# Mutating an antibody Fv against the active-site face of a thioredoxin

The target is thioredoxin from a member of the Verrucomicrobiota, and the sequence used may be one domain of a longer protein. Thioredoxins are small redox proteins that use a pair of cysteines in a Cys-Gly-Pro-Cys motif to reduce disulfide bonds in other proteins. The binder is an antibody Fv, one heavy and one light variable domain. Everything said here about structure and binding is computed, not measured. Residues are numbered sequentially along each chain as shown.

Target sequence: MNESTASVKHIAQGEFPVEVTQAAGPSAVDFYATWCGPCRVLSPMLDKLAEPLAGKIKFFKVNVDESPALAQNFQIQAIPTVLLFKDGKLVDRITGLPAEADLKARLEALAAGK

Starting Fv, heavy then light: VH: EVQLVQSGAEVKKPGESLNISCKASGYTSTNDWSAWVRQLPGKGLEWMGIIDLQLSEARYSPSFQGQVTISADKSISTAYLQWRSLKASDSAVYYCARFFHTPVFRVLWGRGTLVTVSS VL: QSVLTQPPSVSGAPGQRVTISCAGSSSIIGDEVSVYWYQQLPGTAPKLLIYGNKRRASGVPDRFSGSKSGTSASLAITGLQAEDEADYYCQSIDWDDDIELVFGTGTKVTVL

Structure prediction before any mutation:
Amino acid sequence: MNESTASVKHIAQGEFPVEVTQAAGPSAVDFYATWCGPCRVLSPMLDKLAEPLAGKIKFFKVNVDESPALAQNFQIQAIPTVLLFKDGKLVDRITGLPAEADLKARLEALAAGK
Amino acid sequence: EVQLVQSGAEVKKPGESLNISCKASGYTSTNDWSAWVRQLPGKGLEWMGIIDLQLSEARYSPSFQGQVTISADKSISTAYLQWRSLKASDSAVYYCARFFHTPVFRVLWGRGTLVTVSS
Amino acid sequence: QSVLTQPPSVSGAPGQRVTISCAGSSSIIGDEVSVYWYQQLPGTAPKLLIYGNKRRASGVPDRFSGSKSGTSASLAITGLQAEDEADYYCQSIDWDDDIELVFGTGTKVTVL
């Protein structure tokens, strides 16, 4: 679970500025833990949705046990939580396990510049 | 302060139906999962099933599949355990356990519902 | 039915260390399976001690610790105290595909 997939890259505290908050363009960041049941349901859903959006959105995952300060800084109060960024700025927050259609629509909106 | 409130003790006869409940009060949360656990007199804990309150999707242990129905009403943060036809062997304490998936994992347990089924 | 086996009882004097084992097949306590530990005081509901194999729940003193290796998990209690006299249950949860959640057989801890 901590390992990157083909479409979703695992990052930690030190990588987050370069990869997300200092980067141009849209990104989606999945905050999770390996013991979190709903997180294990979201992970394959996100991998599936990320594949057709490769090159349009950068996808990352952050383990909250490994990077607790990141979770605190973004006020993560439930996991999973997916944060959507545009040009380093937080633009959307998806808390809990969403329906797949809802997650897809919000990711597509992010890719389209909304 | 968060509390799980289970419905009160029940005295029933074999063949009767029963619906018991477990409500979380004092908070709102997303992504809550609720499990039902049976404890027979003098015995250990037995998992019966679990439900995702957000999606209302229940899963059952093989021993309880088809024996009970688990449901939820997310608008009032309540999970239910239902029997169509009770047996004397169903006499037990029934606990709900509510799993809260926060960065620090939490499980709250209800105080239990005593069900007595006697002929 | 799947079984997680625990010793029926363990005992120790105040201040000593006790351990409780929890073992089963790889299908119920294998590599991808999370282990949880609960304390149940007489006449009360269970209380979470350990989640995710080794992480202490909020408010649980550091004299309680969990570990997992292969198909076996262990709860250790150091500095044993009178109030630790209770029943202890391990629980495995496999969140992948078909959720499988299994309780251990239970261990009574006696403080001598």

The site surrounds the active-site motif. Target residues Trp35, Cys36, Gly37 and Pro38 form its center, with Arg40 and Val41 on the helix that follows. Around them lie the loop from Ile76 to Pro80, the stretch from Gly96 to Ala99, and the acidic Asp65. It is a largely hydrophobic surface with one positive and one negative charge that a binder can pair with.

In the starting model, the heavy chain covers Pro38, the Ile76 loop and Gly96, while the light chain covers Trp35, Gly37, Arg40 and Asp65. Each design below is compared with the parent sequence, meaning the best one so far.

## Heavy Asn31Phe/Thr102Tyr

This design puts two aromatic rings into the heavy chain, Asn31Phe in CDR-H1 and Thr102Tyr in CDR-H3. It is disfavored by the calculation, and the parent sequence stays as it was. In the parent, the heavy Asn31 side chain hydrogen-bonds to the backbone of target Ile79 and sits against Pro38 and Gly96. Heavy Thr102 makes only slight contact with the Ile76 loop and Trp35. The mutated side chains can't be placed dependably. Phenylalanine cannot make asparagine's side-chain hydrogen bond, which may contribute, but the pair doesn't show which mutation is responsible.

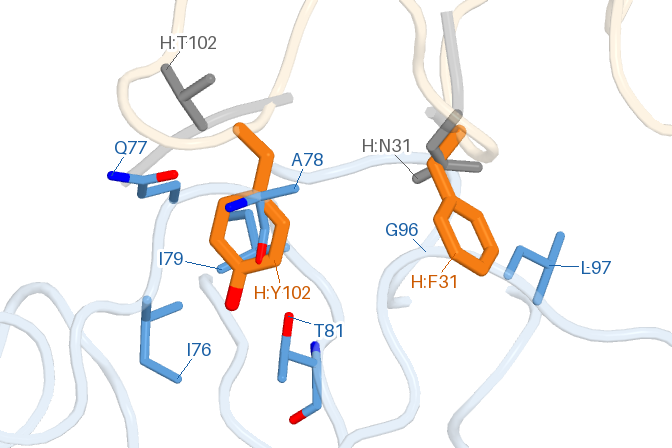
Heavy Asn31Phe/Thr102Tyr laid onto the earlier pose, old side chains gray, new ones orange and target residues blue, including Gln77, Ile79 and Gly96. Only one of the repeated predictions is pictured each time, with dashes for its possible hydrogen bonds; the text counts only contacts that most of the models share.

## Light Ser34Ile

Here CDR-L1 swaps a small polar residue for a larger, greasy one. The result is a large predicted loss, so the mutation is dropped. Light Ser34 grazes target Trp35 in the parent and does little else there. No reliable position emerges for the isoleucine. A plausible inference is that the added bulk is hard to fit beside Trp35, since the serine has so little contact to lose.

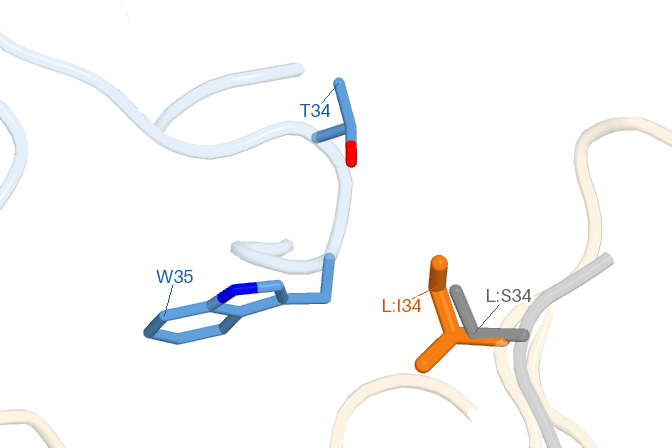
Light Ser34Ile laid onto the earlier pose, with target Thr34 and Trp35.

## Heavy Phe105Ile

This mutation replaces an aromatic side chain in CDR-H3 with an aliphatic one. The calculation disfavors it, and Phe105 is kept. In the parent, heavy Phe105 rests against target Trp35, the large aromatic residue beside the active-site cysteine. Isoleucine is still hydrophobic but has no ring. Its placement is uncertain, so the contacts don't settle whether the missing ring is the cause.

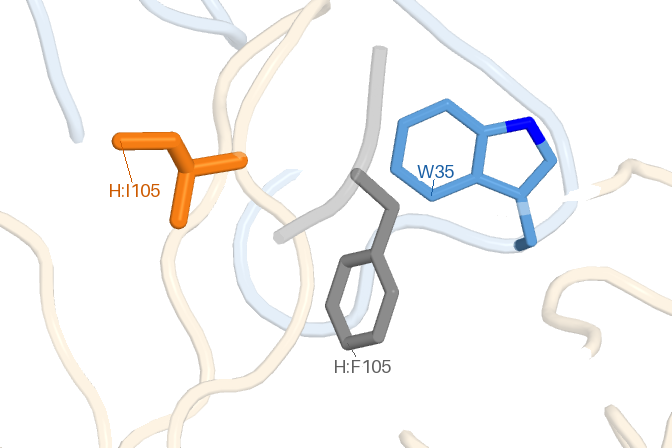
Heavy Phe105Ile laid onto the earlier pose, with target Trp35.

## Light Asp96Gly

This design removes a side chain, and its negative charge, from CDR-L3. That is a predicted loss, and the aspartate stays. Light Asp96 touches target Arg40 only lightly in the parent, and the model of the glycine version is not trustworthy in detail. One likely factor is charge: an acidic residue near an arginine is favorable, and glycine offers nothing in its place.

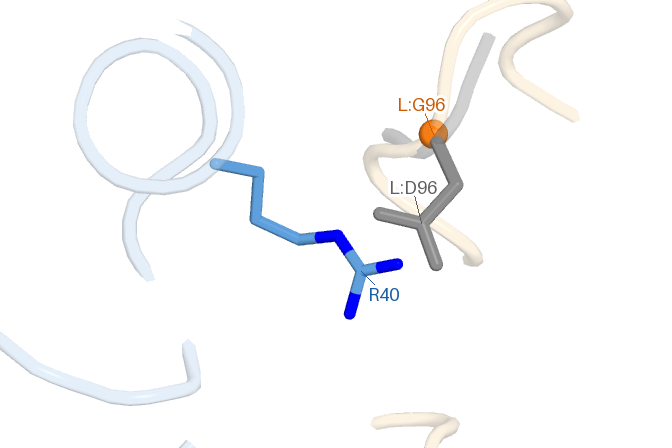
Light Asp96Gly, with target Arg40.

## Light Trp95Asn

Next door in CDR-L3, a large aromatic residue becomes a small polar one. The calculation disfavors this too, and Trp95 remains. Light Trp95 lies over target Gly37 and Arg40, a broad contact for a single side chain. Asparagine has no confidently modelled contacts here. It is much smaller and more polar, so it probably covers less of that surface.

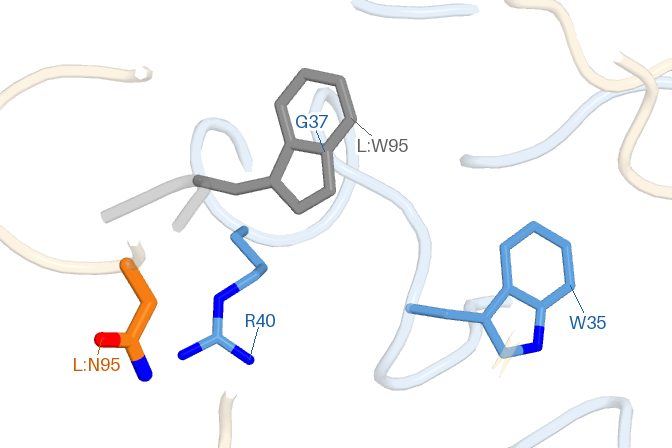
Light Trp95Asn laid onto the earlier pose, with target Trp35, Gly37 and Arg40.

## Light Glu32Trp

This mutation trades an acidic side chain in CDR-L1 for a large aromatic one. It brings a predicted loss, and Glu32 is retained. In the parent, light Glu32 forms a salt bridge with target Arg40. Tryptophan is uncharged and cannot form one, which is the simplest reading of the result, although the new side chain's position is unclear.

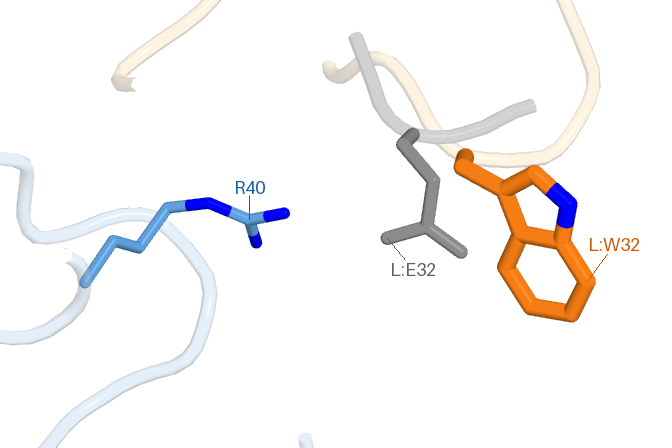
Light Glu32Trp laid onto the earlier pose, with target Arg40.

## Light Tyr36Ile/Arg55Lys

Two light-chain residues change together, Tyr36Ile in CDR-L1 and Arg55Lys in CDR-L2. The calculation sees essentially no difference, so the parent sequence is not replaced. The parent's Tyr36 side chain hydrogen-bonds to the backbone of target Trp35, and the isoleucine has no steady contact with the target. Arg55 contacts both Trp35 and Asp65 and forms a salt bridge with Asp65, while Lys55 keeps only the contact with Asp65. On contacts alone this looks like a step down, and they don't explain the even result. Lysine does preserve the positive charge near Asp65, but the two effects can't be separated.

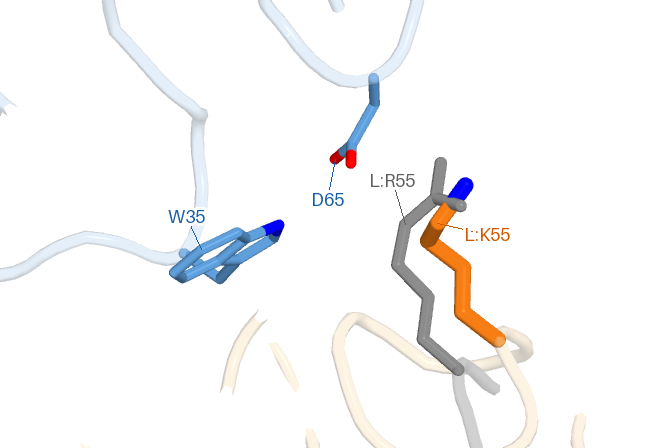
Light Arg55Lys, with target Trp35 and Asp65.

## Light Trp95Asp

Position 95 of the light chain changes again, this time to an acidic residue. It is disfavored by the calculation, and tryptophan stays. The contacts at stake are again those with target Gly37 and Arg40, and the aspartate can't be placed with confidence. A negative charge near Arg40 might seem attractive, but it evidently doesn't make up for the tryptophan in the prediction. As with asparagine, the loss of a large aromatic surface is a reasonable inference.

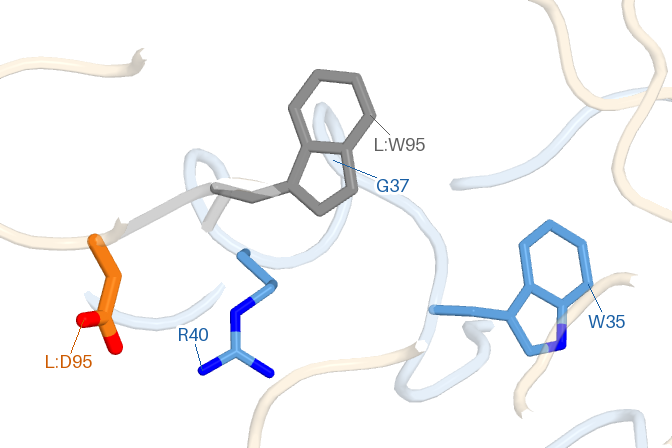
Light Trp95Asp laid onto the earlier pose, with target Trp35, Gly37 and Arg40.

## Light Val33Asn

This CDR-L1 mutation replaces a hydrophobic residue with a polar one. It is a predicted gain, and Val33Asn is carried forward into the parent sequence. Neither the valine nor the asparagine has a steady contact with the target. The differences appear on the other chain, where heavy Trp33 now also meets target Gly37 and heavy Leu55 reaches Leu97. How a light-chain residue away from the target would bring that about is not clear from the contacts.

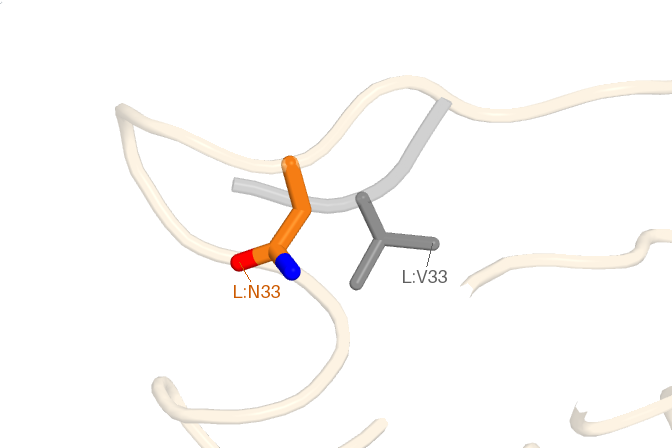
Light Val33Asn, with no target residue close enough to be drawn.

## Heavy Pro103Met/Light Arg55His

One mutation falls in each chain here, Pro103Met in CDR-H3 and Arg55His in CDR-L2. Together they give a large predicted loss, and neither is kept. Heavy Pro103 sits against target Ile76 and Gln77, while light Arg55 holds its salt bridge with Asp65. Neither replacement has a dependable position. Histidine is mostly uncharged at neutral pH, so a weaker pairing with Asp65 is one possible factor. The share due to methionine is unknown.

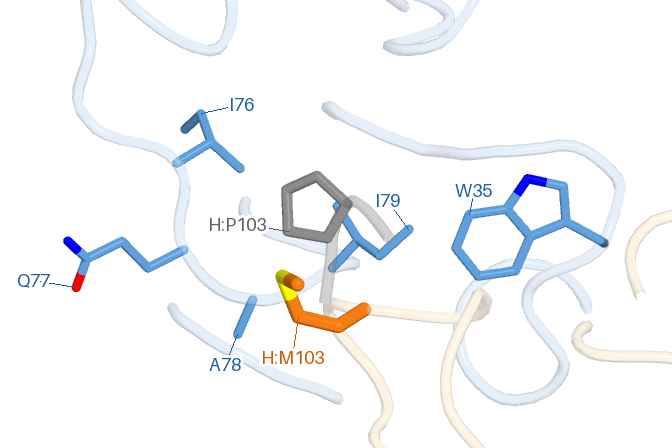
Heavy Pro103Met laid onto the earlier pose, with target Trp35, Ile76, Gln77, Ala78 and Ile79.

## Heavy Asn31Lys/Leu55Trp

This design changes two heavy-chain residues, Asn31Lys in CDR-H1 and Leu55Trp in CDR-H2. It is strongly disfavored by the calculation, and the parent sequence stands. Asn31 still makes its side-chain hydrogen bond to the backbone of target Ile79 and touches Gly96, and Leu55 lies against Leu97 and Ala99. The model can't settle either new side chain. Both are larger than what they replace, so crowding is possible, but the pair doesn't reveal which one matters more.

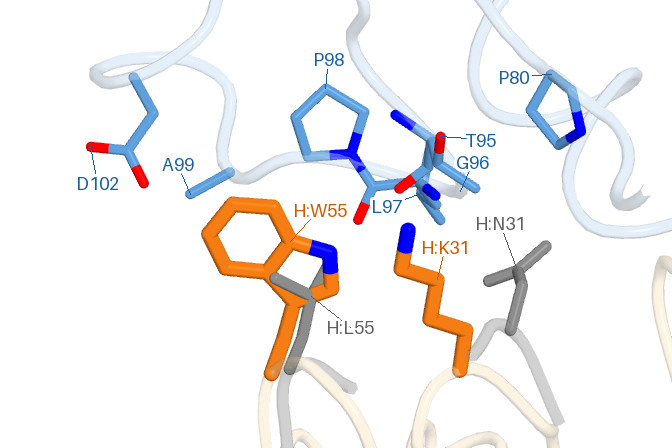
Heavy Asn31Lys/Leu55Trp laid onto the earlier pose, with target residues including Gly96, Leu97 and Ala99.

## Heavy Asn31Phe

The phenylalanine from the first design returns, now alone and in a parent sequence that carries light Val33Asn. The outcome is a large predicted loss, and Asn31 is kept. With no second mutation present, the effect belongs to this position. The parent's side-chain hydrogen bond to the backbone of target Ile79 is one that phenylalanine cannot make, which probably accounts for part of the loss. The ring itself has no reliable placement.

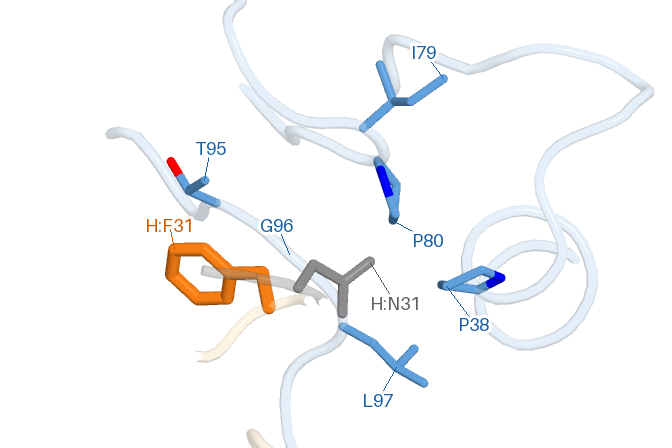
Heavy Asn31Phe laid onto the earlier pose, with target residues including Pro38, Ile79 and Gly96.

## Light Trp95Phe

Light position 95 now goes from one aromatic residue to a smaller one. This is favored by the calculation, and Trp95Phe joins the parent sequence. Phenylalanine keeps the contacts with target Gly37 and Arg40 that tryptophan made. Elsewhere, the side-chain hydrogen bond from light Ser34 to the backbone of target Thr34 disappears. The retained contacts fit the idea that this spot suits an aromatic ring, though they don't show why the smaller one should be better.

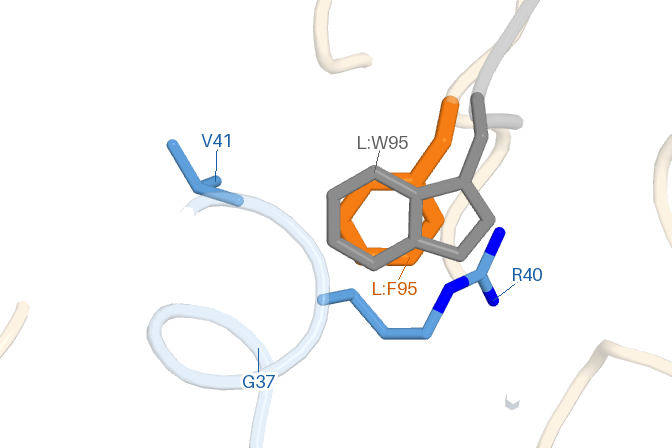
Light Trp95Phe, with target Gly37, Arg40 and Val41.

## Heavy His101Phe/Phe105Pro

Two CDR-H3 residues change together, His101Phe and Phe105Pro. The pair is a predicted gain, and both mutations are carried forward. His101 contacts target Cys36, Pro38 and Ile79. Phe101 keeps Cys36 and Pro38, adds Trp35, and retains the backbone-to-backbone hydrogen bond with Ile79. Pro105 still rests against Trp35, as Phe105 did. Light Ile99 gains Val41, while heavy Trp33 loses Val41 and heavy Gln54 loses its packing against Gly96. A hydrophobic ring in place of the more polar histidine suits this surface, a likely contributor, but the gain can't be assigned to either mutation alone.

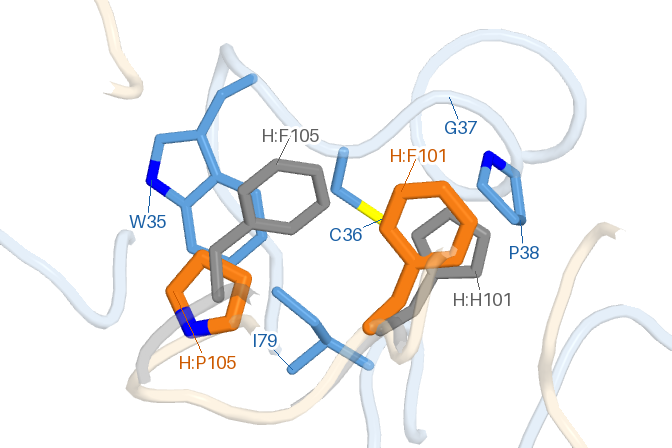
Heavy His101Phe/Phe105Pro, with target Trp35, Cys36, Gly37, Pro38 and Ile79.

## The best sequence

This last design is the best overall. It carries light Val33Asn and Trp95Phe with heavy His101Phe and Phe105Pro, and it is predicted to be a large improvement on the starting Fv. Whether it binds in reality is unknown.

Best Fv, heavy then light: VH: EVQLVQSGAEVKKPGESLNISCKASGYTSTNDWSAWVRQLPGKGLEWMGIIDLQLSEARYSPSFQGQVTISADKSISTAYLQWRSLKASDSAVYYCARFFFTPVPRVLWGRGTLVTVSS VL: QSVLTQPPSVSGAPGQRVTISCAGSSSIIGDENSVYWYQQLPGTAPKLLIYGNKRRASGVPDRFSGSKSGTSASLAITGLQAEDEADYYCQSIDFDDDIELVFGTGTKVTVL

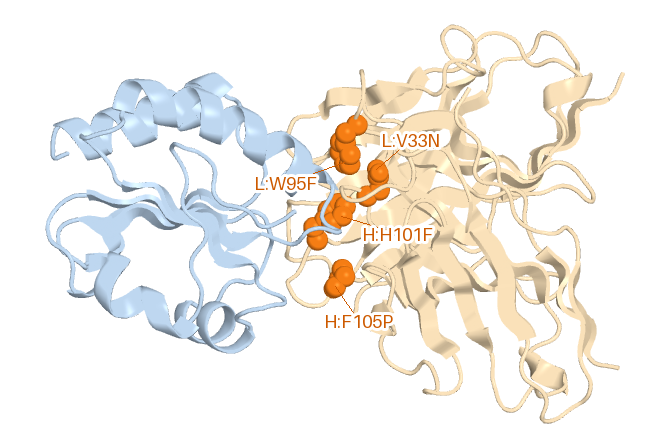
The whole final complex, target pale blue and binder pale orange, with the side chains that differ from the start as orange spheres.

## What this target wants from a binder

The predictions favor hydrophobic side chains over the active-site motif. Light position 95 has the clearest pattern: phenylalanine and tryptophan are preferred to asparagine and aspartate against Gly37 and Arg40. In CDR-H3, Phe101 with Pro105 is favored as a pair. Isoleucine at 105 was disfavored beside His101, so being hydrophobic is not enough there, and proline shows that a ring like phenylalanine's isn't essential.

Heavy position 31 should stay a modest polar residue. Asparagine bonds to the backbone of Ile79, and phenylalanine alone is heavily disfavored. Light position 34 favors small serine over bulky isoleucine.

Charge matters at the edges. Acidic residues at light 32 and 96 are favored near Arg40, even though in the final model Glu32 reaches it through a backbone hydrogen bond rather than a salt bridge. A basic residue at light 55 suits Asp65. Lysine looks tolerable there and histidine doubtful, but both were tested only alongside another mutation.

Heavy Pro103 against Ile76 and Gln77, and heavy Leu55 against Leu97 and Ala99, are sensible to keep, though their replacements were also tested only in pairs. Light Asn33 is a reminder that a residue without target contact can still shift the prediction. Above all, avoid giving up the Ile79 hydrogen bond, placing bulk beside Trp35 at light 34, or putting small polar residues at light 95.